Mutations in a minibinder designed against Cmr5

The target is the CRISPR type III-B/RAMP module-associated protein Cmr5 from a Bacillota bacterium.

Target sequence: MAHNTIKRSADQKRAEFCLNRINEYANRDSAWQDNYVSYVKSLPATILICGLGQAMASLLAKPGRDEGKPHGQLYRDIKLWLCGDEGIFPGQGNLMTALTASDMGTYLQAQAESLSLLIWLKKFATAFLGKAGGKVE

Starting binder sequence: SSDELEKLFVKIMDAAIKYIARVRKKVRKKRKKGGKKGKEKEEKVEKKAMKMFKALFKALLAIMELAQQ

Predicted complex (target, then binder):
Amino acid sequence: MAHNTIKRSADQKRAEFCLNRINEYANRDSAWQDNYVSYVKSLPATILICGLGQAMASLLAKPGRDEGKPHGQLYRDIKLWLCGDEGIFPGQGNLMTALTASDMGTYLQAQAESLSLLIWLKKFATAFLGKAGGKVE
Amino acid sequence: SSDELEKLFVKIMDAAIKYIARVRKKVRKKRKKGGKKGKEKEEKVEKKAMKMFKALFKALLAIMELAQQ
């Protein structure tokens, strides 16, 4: 009889991580929150069109990451998830280095995981941040 | 089964998130009509709804962990 394998990276863990991040951002000013929501809403499509590496590089290329701007924080949120102890690149200090050094299988795994995480991040960001709890889909 | 429980978790969370979106939309509409006093009242309603959502989320996670043992 085959042993039944239990998934560890379930949507519960993704949802918990995303809610914790969004709860922190609810203390930021309204303009910051609106911009973060805008970036989160567009990021999945950018990943699907250009790939995870280019999408993350685009967030990094904008100035203000060290000044706490929303695009820099979004990059850091994805990095924290992927490079965390249970992530695709556990213990890596630099997401872009990890992505460029990864083989195709690991890269696609990281891309799929980012998209799964962004489903929750987008849901919570649109519900809790900014002007309105926009349409959930 | 574990797959069915995870699907239920997602459905419940989706419904709760949609409820929060509706509350926030109504709060914004009433805030425009109520002036300064209405703004404070509607902010309280919104905070209460968000607090209740966080409590629901924690309870649901605990239930899912017990069901998966």

Every structure and effect described here is a prediction, and none rests on measurement.

The first variant, A21->G, leaves computed binding about the same as in the starting design, which remains the running best. Alanine at this site in the binder's first helix only grazes target loop residues G133 and G134, as does glycine, so the lost methyl group appears to contribute little.

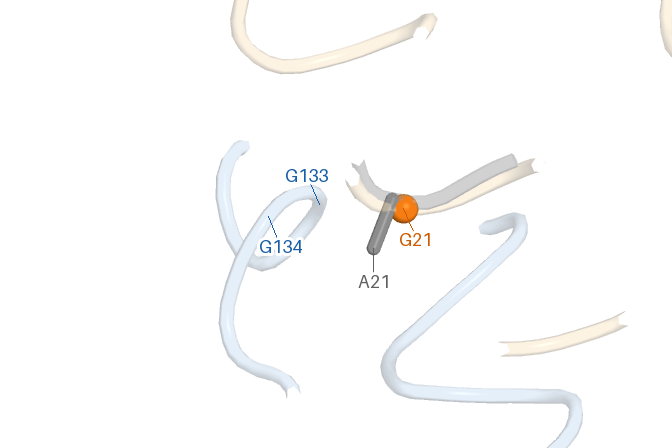
A21->G near target G133 and G134, with the old side chain gray, the new one orange and target residues blue. Dashes in these pictures mark polar contacts in a single prediction; the text goes by what most predictions agree on, which may be fewer bonds.

L61->M, in the second helix, gives much higher predicted affinity and becomes the running best. Both side chains lie against target Q12 and E16, and binder K54 loses its hydrogen bond to target N23. The contacts alone do not explain the gain, though the longer, more flexible methionine may fit these polar side chains better.

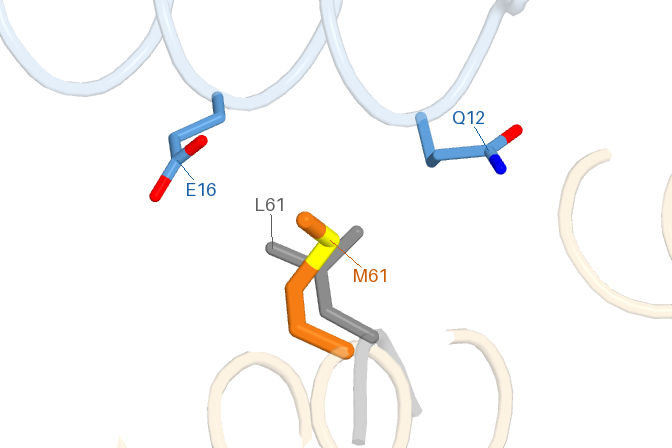
L61->M with target Q12 and E16.

With F9->L, computed binding drops sharply. Phenylalanine on the first helix rests against target Q12, A15 and W120, whereas the leucine variant cannot be placed reliably on the target. A smaller, nonaromatic side chain probably covers too little of this patch.

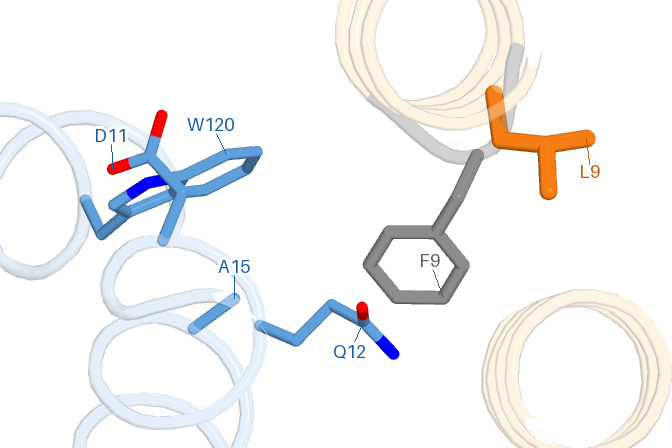
F9->L with target D11, Q12, A15 and W120.

E6->K + K54->R + Q68->F underperforms the running best in silico. Binder E6 sits near the like charge of target D11 but also hydrogen-bonds to its backbone; lysine gives up both and leans on target S9. On the second helix, R54 gains a hydrogen bond to target N23, and F68 only brushes target Q12, as the glutamine does. The loss cannot be assigned to any one mutation.

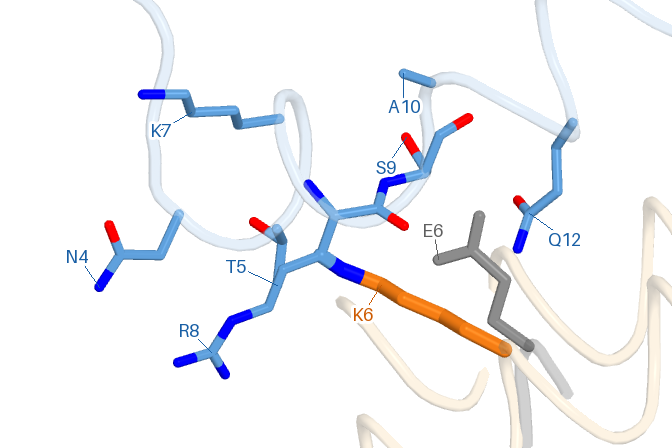
E6->K with nearby target residues, including R8, S9, A10 and Q12.

Predicted affinity is higher with E6->Q + M61->Y + L66->K, and all three mutations are carried forward as the running best. Neutral Q6 removes the charge repulsion with target D11 and keeps only light contact with target S9, A10 and D11. Y61 retains the packing on target Q12 and E16, extends it to K13 and hydrogen-bonds to E16, while binder E65 gains a hydrogen bond to target Q12. Position 66 has no lasting target contact before or after. Tyrosine's ring and hydroxyl plausibly suit this polar surface, but the variant does not separate the three effects.

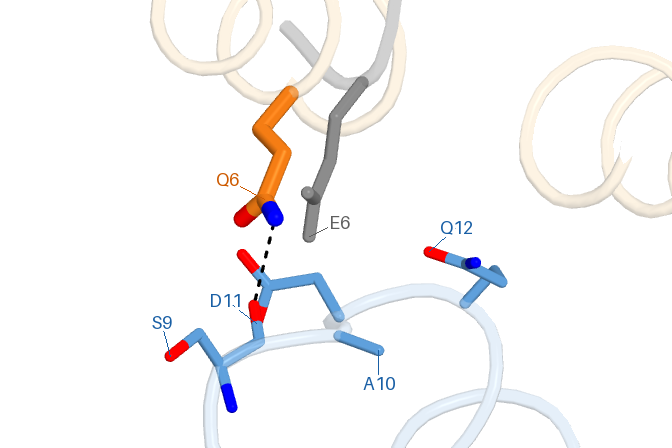
E6->Q with target S9, A10, D11 and Q12.

A49->V is expected to reduce affinity greatly. Neither residue at this second-helix site makes steady contact with the target. Elsewhere, binder A21 loses its packing on target A127 and binder K54 regains its bond to target N23. These changes hardly account for the loss; the branched valine may instead disturb the binder's own helices.

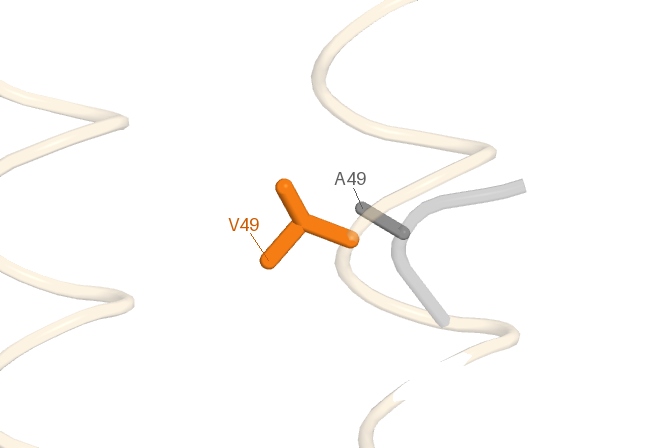
A49->V, with no target residue close enough to be drawn.

R28->G makes no appreciable difference to predicted affinity and is not kept. The first-helix arginine lies against target K131 and glycine has no stable contact, which suggests that this interaction with the loop is dispensable.

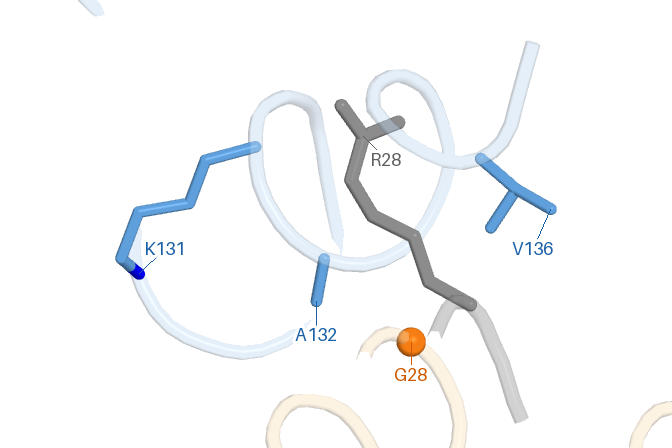
R28->G with target K131, A132 and V136.

Computed binding goes down steeply with F53->L. This second-helix phenylalanine packs into a hydrophobic patch formed by target L19, F124 and F128, and with leucine no dependable binding arrangement emerges. Hydrophobicity alone seems insufficient without the ring's size and flat shape.

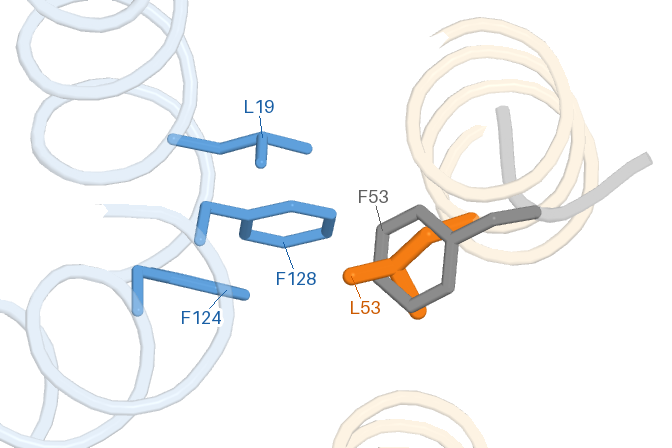
F53->L with target L19, F124 and F128.

For E40->K + E65->D + Q68->R, all on the second helix, predicted affinity is lower. Position 40 stays clear of the target. Binder E65 and Q68 both hydrogen-bond to target Q12, but the shorter D65 scarcely reaches it, and R68 brings a positive charge near target K13. Losing these bonds may contribute, although no mutation is isolated.

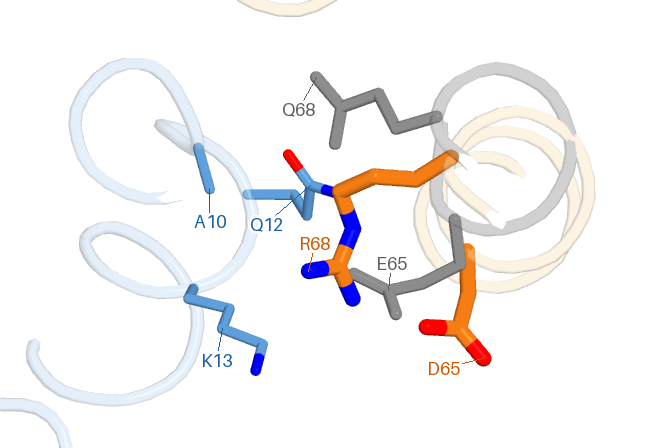
Q68->R and E65->D with target A10, Q12 and K13.

Y61->M + E65->D + Q68->R underperforms by a wide margin in silico. M61 still contacts target Q12 and E16 but lacks the tyrosine's packing on K13 and hydrogen bond to E16. D65 again falls short of target Q12, while R68 now bonds to it and lies against target R8. The binder shifts: its Q6 and K54 gain hydrogen bonds, but its A21 leaves target A127 and its R24 loses a bond to the backbone of target F128. The loss exceeds that of the previous variant, which shares two of these mutations, hinting that tyrosine matters.

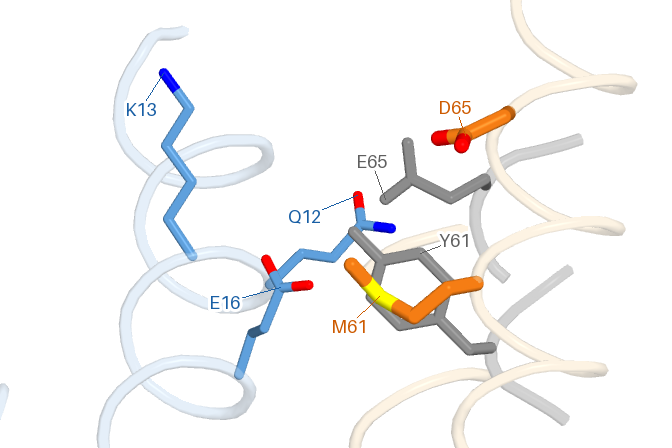
Y61->M and E65->D with target Q12, K13 and E16.

I20->V + R28->G + Q68->R performs on a par with the running best in silico and is not adopted. On the first helix, V20 packs against target F128 just as isoleucine does, and G28 again drops the contact with target K131. R68 trades the hydrogen bond to target Q12 for a position near the like-charged K13. Binder Q6 and V10 gain contacts with target D11, which may compensate, but arginine at 68 is evidently not always costly.

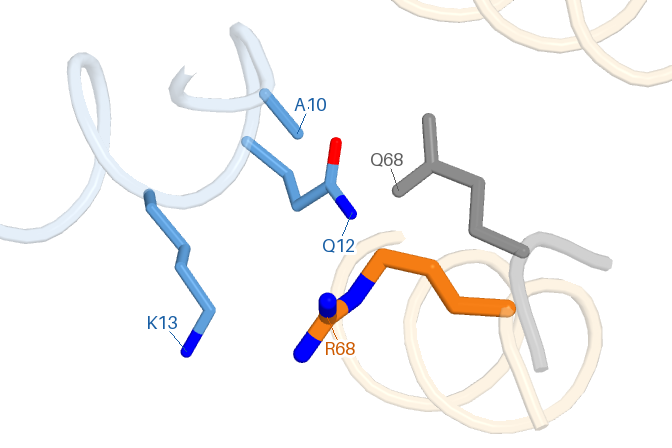
Q68->R with target A10, Q12 and K13.

F57->Y is expected to reduce affinity. Phenylalanine on the second helix covers target A15, E16 and L19, whereas tyrosine keeps only L19. Binder Y61 loses its bond to target E16 and binder E65 its bond to target Q12, despite new contacts such as one from Y61 to the Q12 backbone. The added hydroxyl may fit poorly here and displace neighboring interactions.

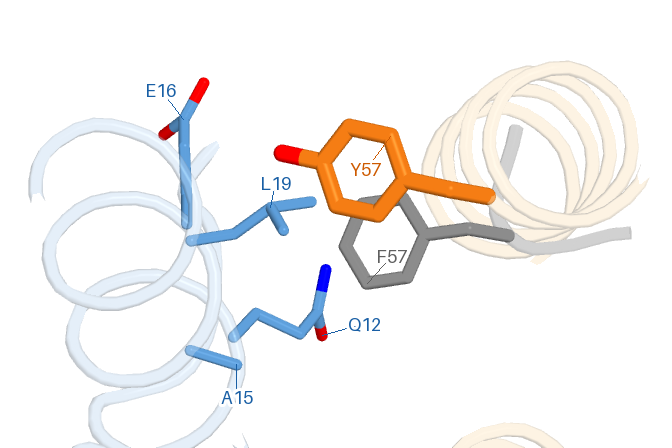
F57->Y with target Q12, A15, E16 and L19.

Predicted affinity is far lower for F9->M + R28->V + F53->Y. The model finds no convincing placement to replace the packing of binder F9 around target W120, R28 on target K131, and F53 on target L19, F124 and F128. Since position 28 tolerates glycine, the likelier causes are the missing ring at 9 and a hydroxyl in the hydrophobic patch at 53, though neither is tested alone.

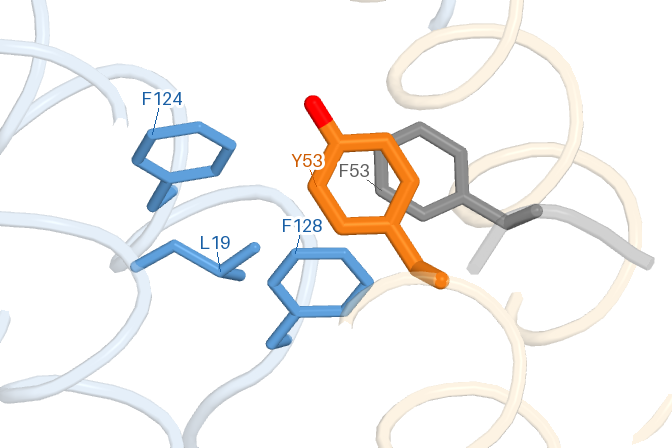
F53->Y with target L19, F124 and F128.

R24->E sends computed binding down sharply. The first-helix arginine hydrogen-bonds to the backbone of target A127 and F128 and packs against F128, while the glutamate variant has no well-defined position on the target. Arginine can donate hydrogen bonds to the carbonyls exposed at the end of a helix; glutamate cannot, and its negative charge is probably unfavorable there.

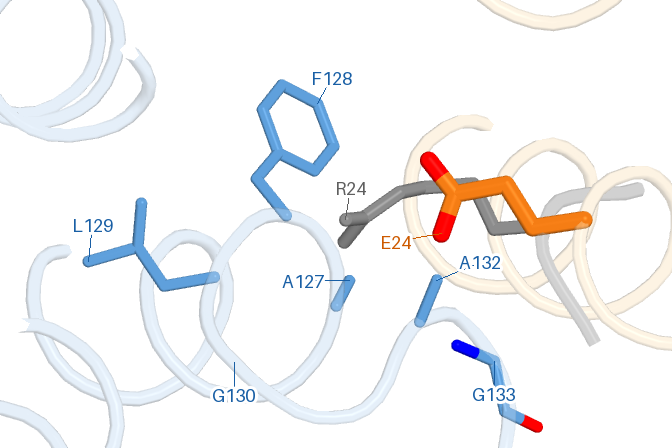
R24->E, laid onto the earlier design's pose, with target A127, F128, L129, G130, A132 and G133.

Y61->L, which restores the starting residue, is expected to reduce affinity substantially. Leucine touches only target Q12, losing the packing on K13 and E16 and the hydrogen bond to E16, and binder E65 no longer bonds to target Q12. This single mutation confirms the modelled preference for tyrosine over leucine, probably a matter of both reach and hydrogen bonding.

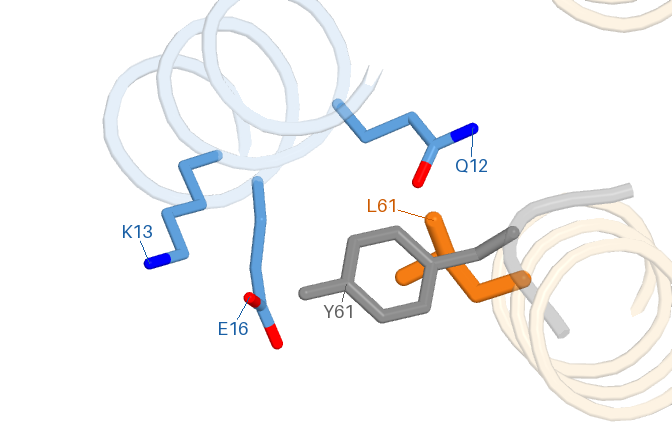
Y61->L with target Q12, K13 and E16.

With F9->W, predicted affinity is essentially unchanged, and phenylalanine is retained. Tryptophan keeps the contacts with target Q12, A15 and W120 but not D11. Binder V10, I17 and R28 gain packing, while binder E65 loses its bond to target Q12. Set beside the leucine and methionine variants, this suggests that position 9 needs an aromatic ring, with some latitude in size.

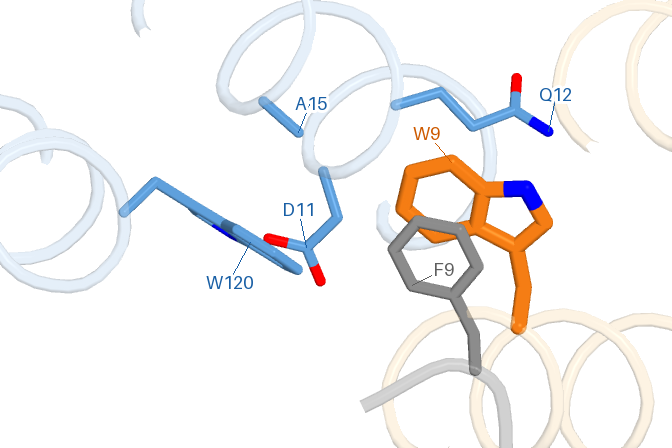
F9->W with target D11, Q12, A15 and W120.

Computed binding holds roughly level with K25->L, which is not carried forward. The first-helix lysine has no persistent target contact, whereas leucine rests on target A132 and G133, and binder R28 also reaches A132. Extra packing on this loop seems to add little, perhaps because the loop is flexible.

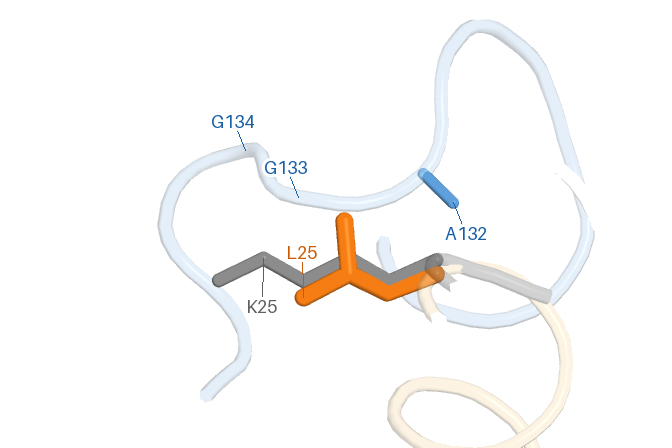
K25->L with target A132, G133 and G134.

Q6->N + F57->H + Y61->V strongly underperforms in silico. N6 turns the glutamine's light contact into hydrogen bonds with target S9 and D11. However, H57 keeps target E16 and L19 but loses A15, V61 only skims target R8 and Q12, and binder E65 loses its bond to target Q12. The smaller side chains at 57 and 61 probably cost more than the new bonds return, though their shares are unresolved.

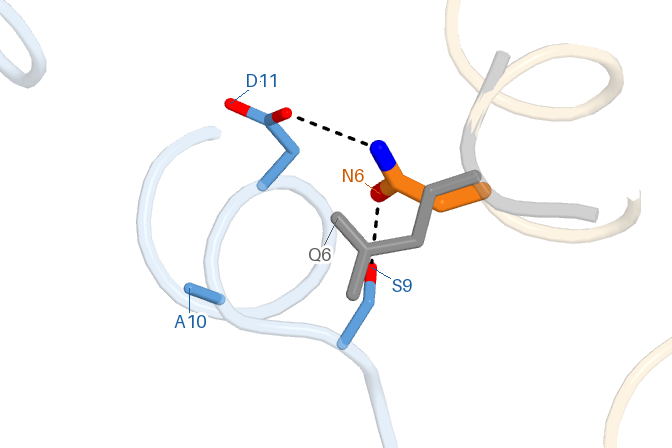
Q6->N with target S9, A10 and D11.

The best design overall carries E6->Q + L61->Y + L66->K relative to the start. Its predicted affinity is much higher, and its interface is modelled with confidence.

Final binder sequence: SSDELQKLFVKIMDAAIKYIARVRKKVRKKRKKGGKKGKEKEEKVEKKAMKMFKALFKALYAIMEKAQQ

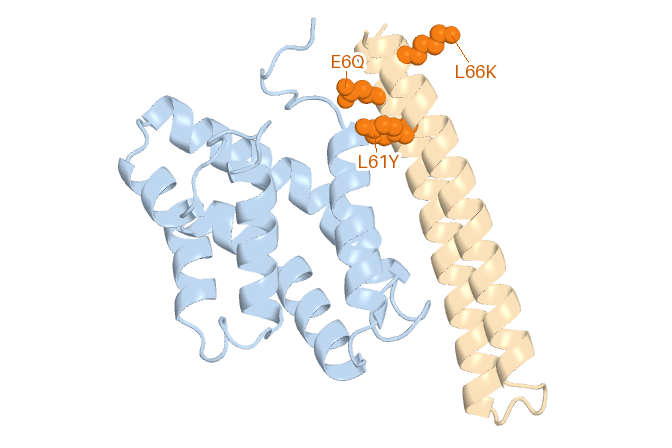
The whole final complex, with the target pale blue, the binder pale orange and the side chains that differ from the start as orange spheres.

Against Cmr5, the predictions favor an interface built on aromatic binder residues: phenylalanine or tryptophan at 9 against target W120, phenylalanine at 53 on target L19, F124 and F128, and phenylalanine at 57 over target A15, E16 and L19. At 61 they favor tyrosine, which spans target Q12, K13 and E16 and hydrogen-bonds to E16. At 24 they favor arginine, which bonds to the backbone of target A127 and F128.

Binder M13, I17 and M50 add modelled hydrophobic packing around target W120, F124 and F128, and binder D14 forms a salt bridge with target K123, but these positions are untested. Neutral glutamine at 6 and a bond from binder E65 to target Q12 may help, on weaker evidence. The changes at binder positions 21, 25 and 28, near the target loop from K131 to G134, matter little on their own. The predictions argue against leucine at 9, 53 or 61, tyrosine at 57, glutamate at 24, and valine at 49, even though that last position makes no steady contact with the target.